The site on this DUF3253 domain-containing protein from Bradyrhizobium poses a mixed chemical problem. An arginine-rich helix ends in exposed leucine and tyrosine side chains, with acidic strand residues nearby, so a binder must accommodate both signs of charge and a nonpolar patch. All structures and effects on binding described here are computed from modelled interfaces, not measured.

The target sequence is: MKNPSPGMRRALRQAQLYGHLLVRNDRLYYPGGNHPICSVQVAREMVRSGWLRSQGGEYEITPEGQFAAETELSR

The starting antibody Fv is: VH: QVQLVQSGAEVKKPGSSVKVSCKASGYTFSNSFISWVRQAPGQGLEYLGIIDIEFGDANYNEKFKGRVTITADKSTSTAYMELSSLRSEDTAVYYCARHLGYYGGLSGYFDVWGQGTMVTVSS VL: DVVMTQSPLSLPVTLGQPASISCRSSQSLLRGYVDNALYWFQQRPGQSPRRLIYKASIRDSGVPDRFSGSGSGTDFTLKISRVEAEDVGVYYCMQSRRLPYTFGQGTKLEIK

Structure prediction before any mutation:
Amino acid sequence: MKNPSPGMRRALRQAQLYGHLLVRNDRLYYPGGNHPICSVQVAREMVRSGWLRSQGGEYEITPEGQFAAETELSR
Amino acid sequence: QVQLVQSGAEVKKPGSSVKVSCKASGYTFSNSFISWVRQAPGQGLEYLGIIDIEFGDANYNEKFKGRVTITADKSTSTAYMELSSLRSEDTAVYYCARHLGYYGGLSGYFDVWGQGTMVTVSS
Amino acid sequence: DVVMTQSPLSLPVTLGQPASISCRSSQSLLRGYVDNALYWFQQRPGQSPRRLIYKASIRDSGVPDRFSGSGSGTDFTLKISRVEAEDVGVYYCMQSRRLPYTFGQGTKLEIK
Repeated sequence: MKNPSPGMRRALRQAQLYGHLLVRNDRLYYPGGNHPICSVQVAREMVRSGWLRSQGGEYEITPEGQFAAETELSR
Repeated sequence: QVQLVQSGAEVKKPGSSVKVSCKASGYTFSNSFISWVRQAPGQGLEYLGIIDIEFGDANYNEKFKGRVTITADKSTSTAYMELSSLRSEDTAVYYCARHLGYYGGLSGYFDVWGQGTMVTVSS
Repeated sequence: DVVMTQSPLSLPVTLGQPASISCRSSQSLLRGYVDNALYWFQQRPGQSPRRLIYKASIRDSGVPDRFSGSGSGTDFTLKISRVEAEDVGVYYCMQSRRLPYTFGQGTKLEIK
């Protein structure tokens, strides 16, 4: 499985903390946030990689995404 | 041995601030999260917030209305929690706890706790 | 916020007898359809909390096998098959499904 970029890892760690990420104006946000985390294009790449899934207009982290987000922690 | 060692007890006056430190050892601090939880005397556990050490992103429990600031210093493997505008009801033991998710996420939540720091707020 | 409700809040138990603690959440704690973001902590008198159980049912290393967790979704149980004197303390459930993370009120276990 390909490792996520630093920006993807940041987004996945936020998805893990909040449980989901919201879409607004082609960007992803944590709930209640005004600062975009990543673009929808990047989110779609993470869906194609199996790290996120789209659900009800939101993005949720998958078990594979949780593992991918944490791959570097034990280094 | 994985350890979180917190700074010593504090006695503070209402309206002042307190900053508690939490020094990590025995693991790779920079890729982890640190959360803060408090416990008033005779009461239960209350979550204050969490910081992603790697990216510096912090999230706070809105109940504290922006009085809590959580930071970290990777070079010293130390996390900090600062509580401002102290009130008598902020008297509590403050704990830091680690989130290390290299086992697939959920297994790393709150797996190691600091010893606690008593903060007493009195006139 | 996800509300976590424990029962009972006070649990006097005869030494050697079983104990059972209930925890209910106001929202489902399922993550990825199979993993419950539910944890059990033990806090002995004068000590920091210690994690006993994660994912509702998985014991941490070093936790005696007399402790077991069960349940899914919104209803969870911690059981102690034979209470020992060292089990005295307060037990908390906690959820990590949604921020802010929230704890149950605690269940104080005492020996009768």

Numbering runs sequentially along each chain. Binder residues carry VH or VL, and unprefixed residues belong to the target. Initially, CDR-H2 faces R9, R10 and R13, CDR-L3 meets L17, Y18, H20 and E60, and CDR-L1 reaches Q16 and R53. Each variant is made from, and compared with, the best design so far, called the parent sequence.

## Variant 1

VH F55->T/VL R97->I/VL R98->S is predicted to be harmful. In the parent sequence, the phenylalanine lies against R9, R10 and R13, VL R97 pairs with E60, and VL R98 hydrogen-bonds to H20. The shorter replacements probably cannot maintain these interactions, but the variant has no reliable pose to confirm this.

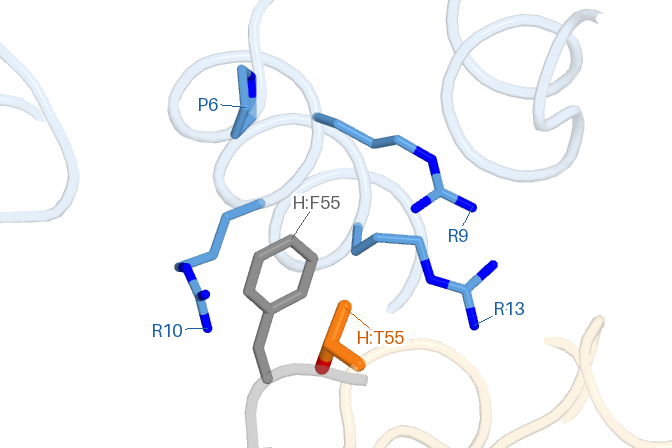
VH F55->T is shown with the old side chain gray, the new one orange, and target P6, R9, R10 and R13 blue. Throughout, dashed lines are the polar contacts of just the one model drawn; the discussion ignores those that don't recur across predictions.

## Variant 2

With VH I50->V/VH D52->N/VL G32->Y, binding is less likely, by the model. Asparagine removes the charge that pairs with R13, valine shortens a side chain grazing L17, and tyrosine adds bulk near R53 and E60. No dependable complex emerges, and any of these changes could be responsible.

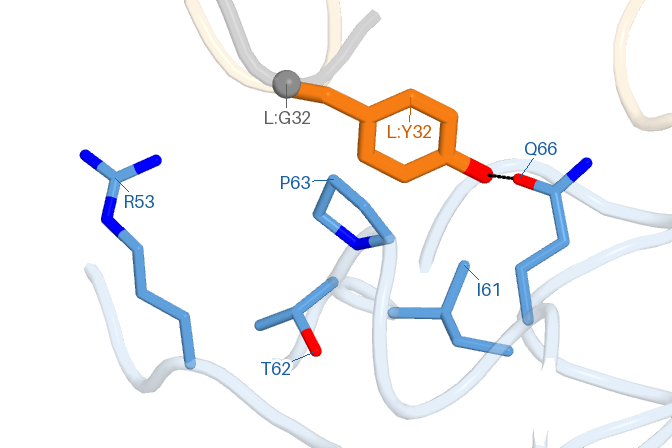
VL G32->Y is shown beside target R53, I61, T62, P63 and Q66.

## Variant 3

VH D57->L/VL G32->S/VL L99->V is predicted to be helpful and becomes the parent sequence. VH L57 gives up a salt bridge to R10 and rests against Q14 instead of hydrogen-bonding to it. The serine adds a hydrogen bond to E60, while the valine keeps Y18 and trades L17 for P31. Elsewhere, VH Y109 picks up L17 and VH N59 reaches Y30. This comparison credits only the combination.

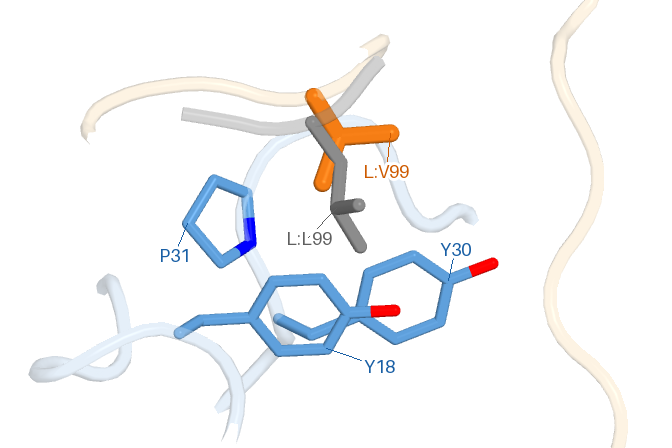
VL L99->V appears near target Y18, Y30 and P31, with the old binder laid onto the new pose.

## Variant 4

By the model, VH F55->D/VH Y102->H is far less likely to bind. It replaces the rings that contact the helical arginines and E70, respectively, and cannot be placed with confidence. Aspartate might seem suited to arginines, but it lacks a broad face for packing along them, a possible reason for the loss.

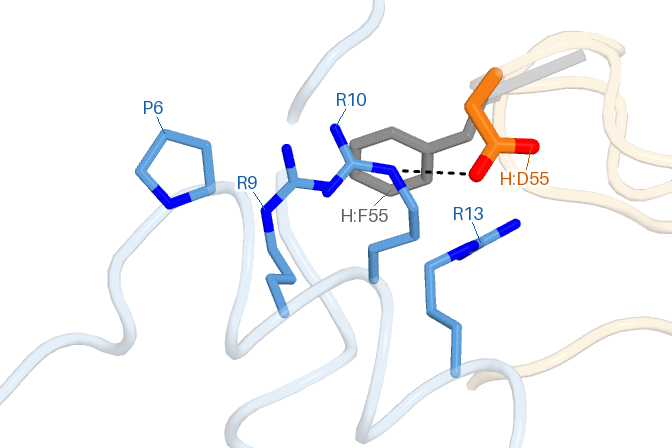
VH F55->D is shown among target P6, R9, R10 and R13.

## Variant 5

The reversion VL V99->L is predicted to be harmful. Leucine retains Y18 but loses P31, and hydrogen bonds rearrange elsewhere, with VH N59 releasing Q14. Since this change stands alone, it suggests that the smaller valine fits better beside Y18.

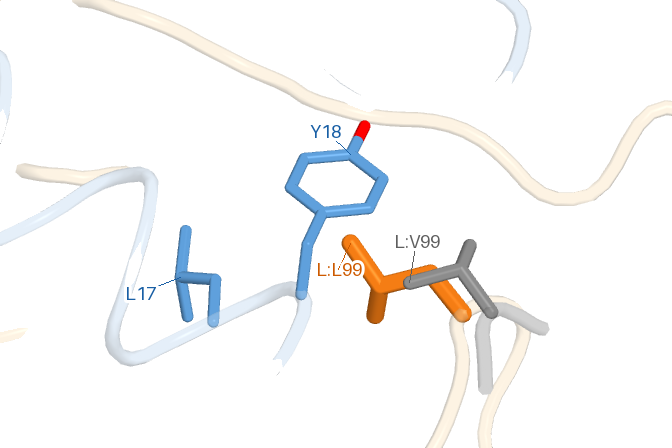
VL V99->L appears beside target L17 and Y18, with the old binder laid onto the new pose.

## Variant 6

VH D52->N/VH G105->H/VL V99->Y makes binding much less likely, by the model. The charged partner of R13 is removed, and rings replace small residues near Q66 and Y18. Lost charge pairing or crowding could explain the result, though the pose is too uncertain to tell.

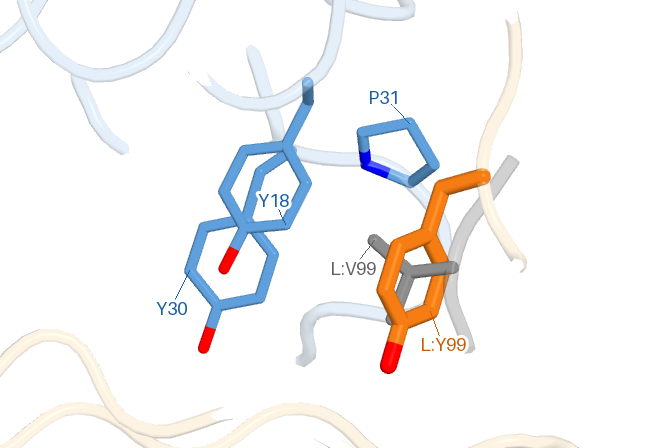
VL V99->Y is shown with target Y18, Y30 and P31.

## Variant 7

VH H99->G is predicted to be helpful and is carried forward. Histidine lies against L17, whereas glycine makes no lasting target contact. A backbone hydrogen bond appears between VH N31 and R13, while that between VH Y102 and E70 disappears. These exchanges do not clearly explain the gain; glycine may relieve crowding at the base of CDR-H3.

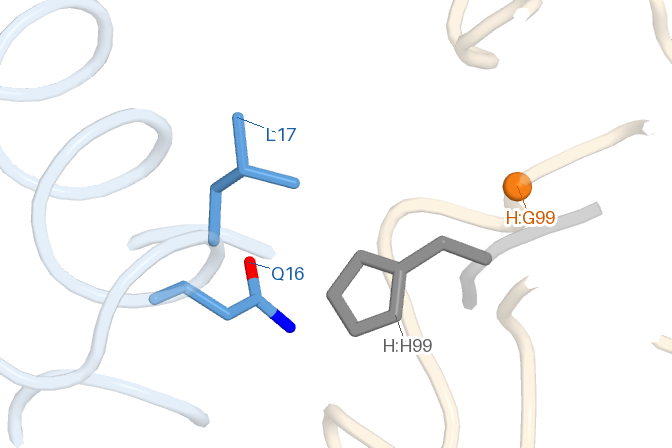
VH H99->G is shown near target Q16 and L17.

## Variant 8

The pair VH G105->T/VL Y33->F is predicted to be very harmful. Threonine only brushes Q66, and the VL ring, lacking its hydroxyl, leaves T62 for marginal contact with R53. VH N59 also loses its hydrogen bonds to Q14 and Y18. Either a stiffer CDR-H3 or the altered ring could be the cause.

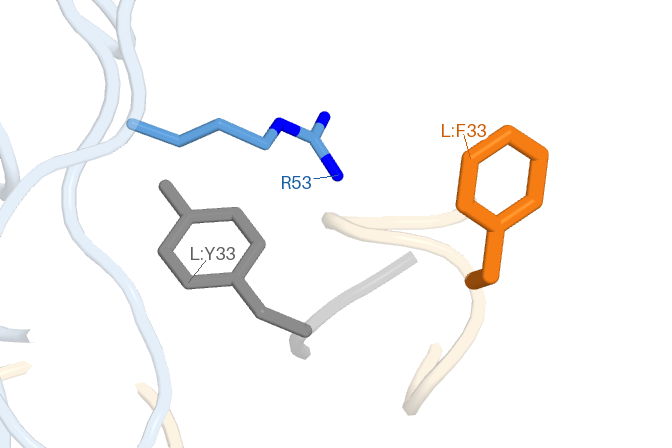
VL Y33->F appears beside target R53, with the old binder laid onto the new pose.

## Variant 9

For VH S32->W/VH I50->Y/VL R97->S, the model finds binding far less likely. Large aromatics replace a serine near R13 and an isoleucine against L17, and the arginine that hydrogen-bonds to H20 is removed. Crowding along the helix is plausible, but there is no trustworthy pose to examine.

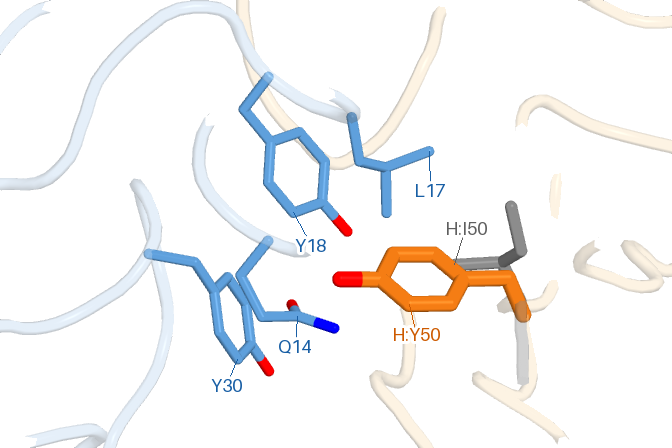
VH I50->Y appears near target Q14, L17, Y18 and Y30, with the variant laid onto the earlier design's pose.

## Variant 10

VL Y33->G is predicted to be harmful. Removing the ring ends its packing against T62 and leaves only a glancing contact with R53. The binder shifts, separating VH Y109 from L17 and VH N59 from Q14 and Y30. The tyrosine may therefore help set the binder's orientation.

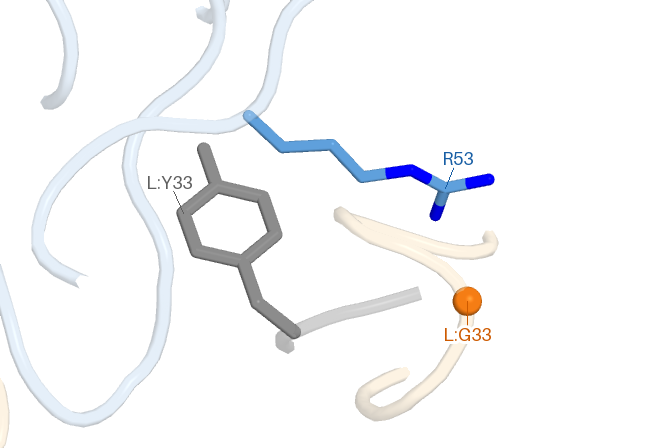
VL Y33->G appears near target R53, with the old binder laid onto the new pose.

## Variant 11

The reversion VH L57->D is less likely to bind, by the model. Aspartate replaces packing against Q14 with a hydrogen bond and restores the R10 salt bridge. However, the pose moves, VH N59 loses Q14 and Y30, and VH Y109 loses L17. These losses apparently outweigh the charge pairing in this background.

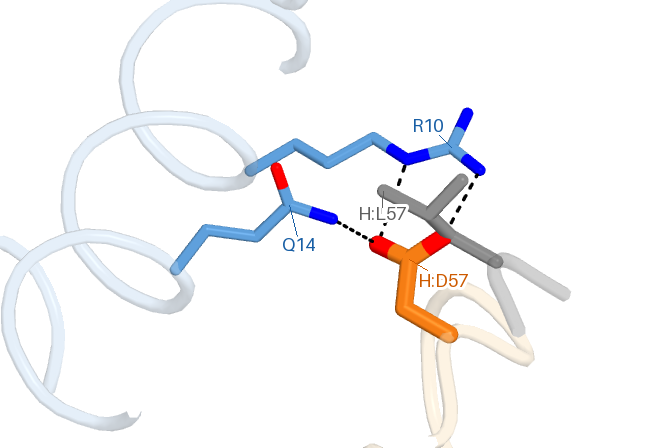
VH L57->D is shown with target R10 and Q14.

## Variant 12

VH L57->D/VL V34->G is predicted to be very helpful and becomes the parent sequence. Aspartate again bonds to R10 and Q14, now also preserving the packing against Q14. In the shifted pose, VH Y109 hydrogen-bonds to the Q16 backbone and VL S32 to E60, although VH N59 loses its hydrogen bonds to Q14 and Y18.

Only VL V34->G separates this variant from the preceding one, so it accounts for the difference when aspartate is present. Neither valine nor glycine steadily touches the target, which suggests an indirect effect, perhaps freeing CDR-L1 to settle against E60.

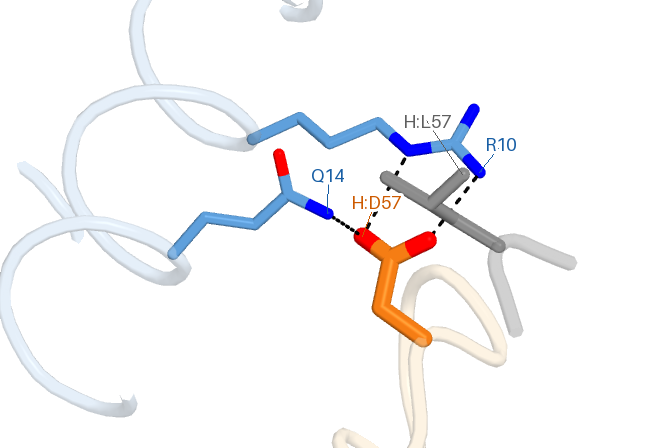
VH L57->D is drawn alongside target R10 and Q14.

## Variant 13

By the model, VH F55->L/VL R98->K is much less likely to bind. Leucine keeps R10 and R13 but misses R9. Lysine still lies against H20, yet lacks the arginine's hydrogen bond to it and its salt bridge to E58, and the pose shifts. Preserving hydrophobicity and charge seems insufficient when side-chain shape differs.

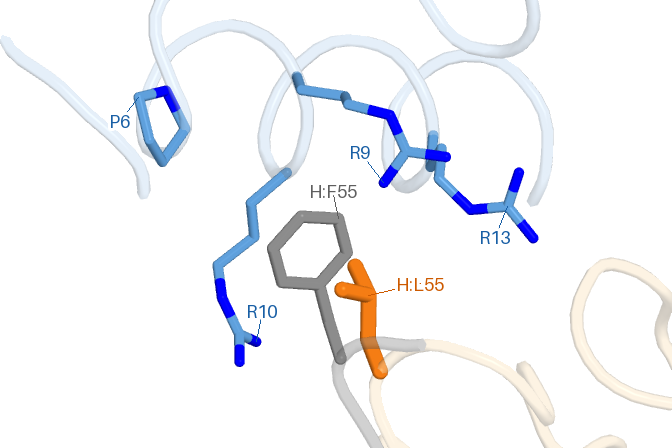
VH F55->L is shown among target P6, R9, R10 and R13.

## Variant 14

VH D57->P/VH Y103->E is predicted to be strongly harmful. Proline forfeits the R10 salt bridge, scarcely reaches Q14 and may constrain the loop. Glutamate loses the tyrosine's packing against R75 and forms no steady contact, despite its complementary charge. The individual costs cannot be separated.

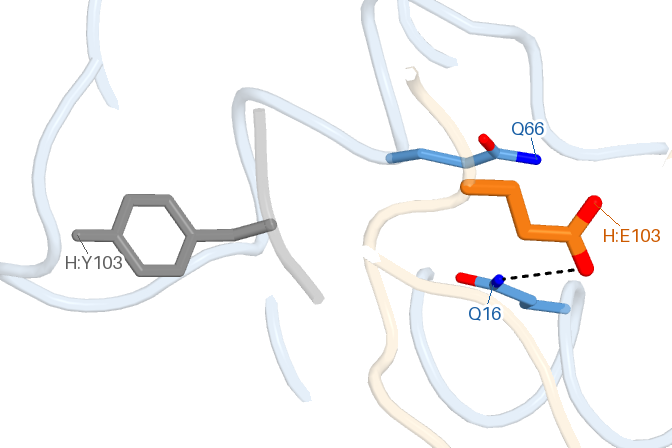
VH Y103->E appears with target Q16 and Q66, with the old binder laid onto the new pose.

## Variant 15

With VH Y103->W/VL V99->I, the model finds binding less likely. Tryptophan contacts F67 in place of R75, while isoleucine meets L17 and Y18 as valine does. The cost may lie in the relocated ring or in extra bulk beside Y18, as the earlier leucine result suggests.

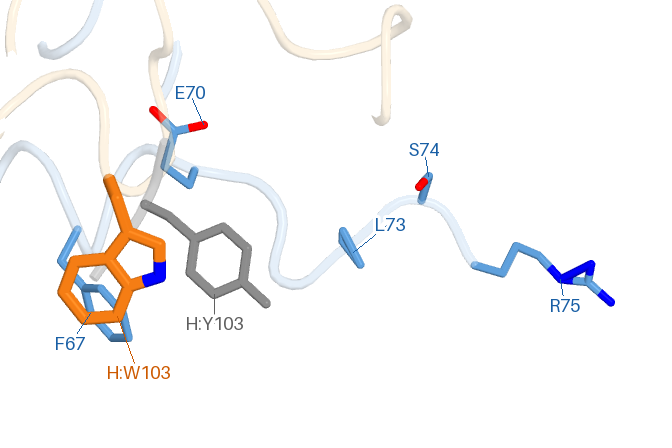
VH Y103->W is shown with target F67, E70, L73, S74 and R75.

## Variant 16

VH T28->N/VH N59->S is predicted to be harmful. The first change removes a faint contact with S74, and the second keeps Y18 but loses L17. Reduced coverage of the nonpolar patch is a reasonable explanation, although neither change is tested alone.

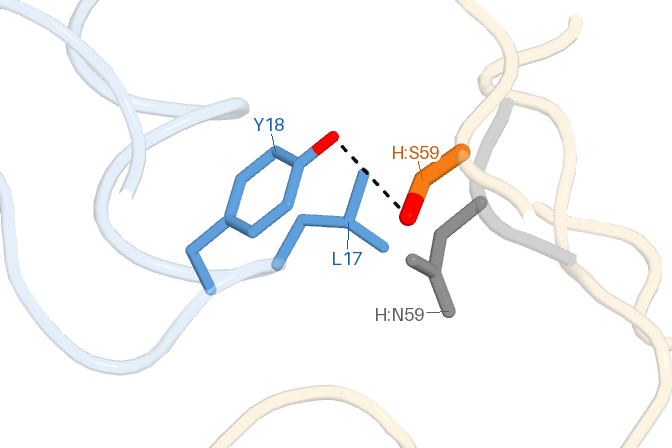
VH N59->S is shown beside target L17 and Y18.

## Variant 17

The single change VH F55->V makes binding far less likely, by the model. Phenylalanine spans R9, R10 and R13, whereas the valine variant finds no convincing pose. A broad aromatic face appears important here, consistent with the variants carrying threonine, aspartate or leucine.

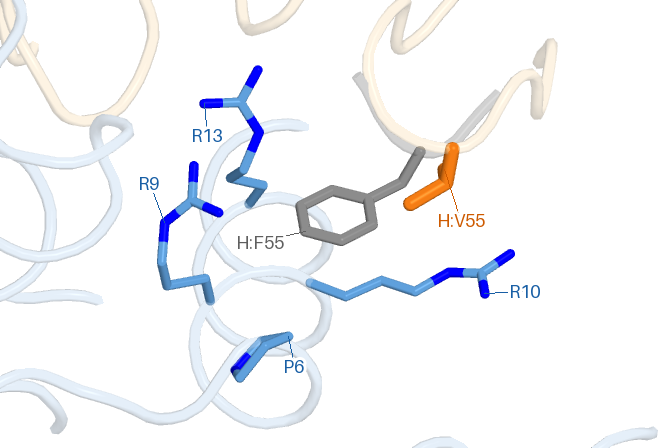
VH F55->V appears among target P6, R9, R10 and R13, with the variant laid onto the earlier design's pose.

## The resulting interface

Variant 12 ranks highest and is far more likely to bind than the starting design, by the model. It carries VH H99->G/VL G32->S/VL V34->G/VL L99->V, with VH D57 restored.

Its sequence is: VH: QVQLVQSGAEVKKPGSSVKVSCKASGYTFSNSFISWVRQAPGQGLEYLGIIDIEFGDANYNEKFKGRVTITADKSTSTAYMELSSLRSEDTAVYYCARGLGYYGGLSGYFDVWGQGTMVTVSS VL: DVVMTQSPLSLPVTLGQPASISCRSSQSLLRSYGDNALYWFQQRPGQSPRRLIYKASIRDSGVPDRFSGSGSGTDFTLKISRVEAEDVGVYYCMQSRRVPYTFGQGTKLEIK

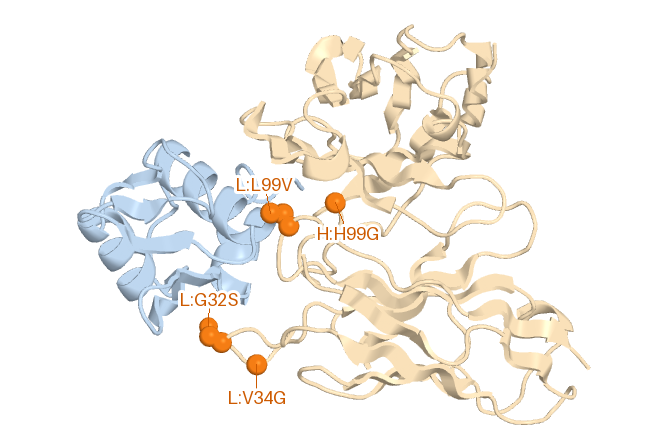
The final complex shows the target in pale blue, the binder in pale orange, and side chains differing from the start as orange spheres.

Against the arginine-rich helix, the predictions favor an aromatic ring at VH F55 flanked by acids: VH D52 for R13, VH E54 for R9 and, when VL G34 is present, VH D57 for R10. Around L17 and Y18, the preferred design packs VH F33, VH I50, VH N59 and a compact VL V99. Toward the strands, it offers VL R97 and VL S32 to E60 and VL R98 to E58 and H20, with the VL Y33 ring against T62 and P63.

The predictions also favor glycine at VH 99 and VL 34, where room or flexibility seems to matter more than contact. They argue against removing the rings at VH 55 and VL 33 or enlarging VL 99 and, on the weaker evidence of combined changes, against neutralizing VH D52 or the CDR-L3 arginines or adding bulk along the helix.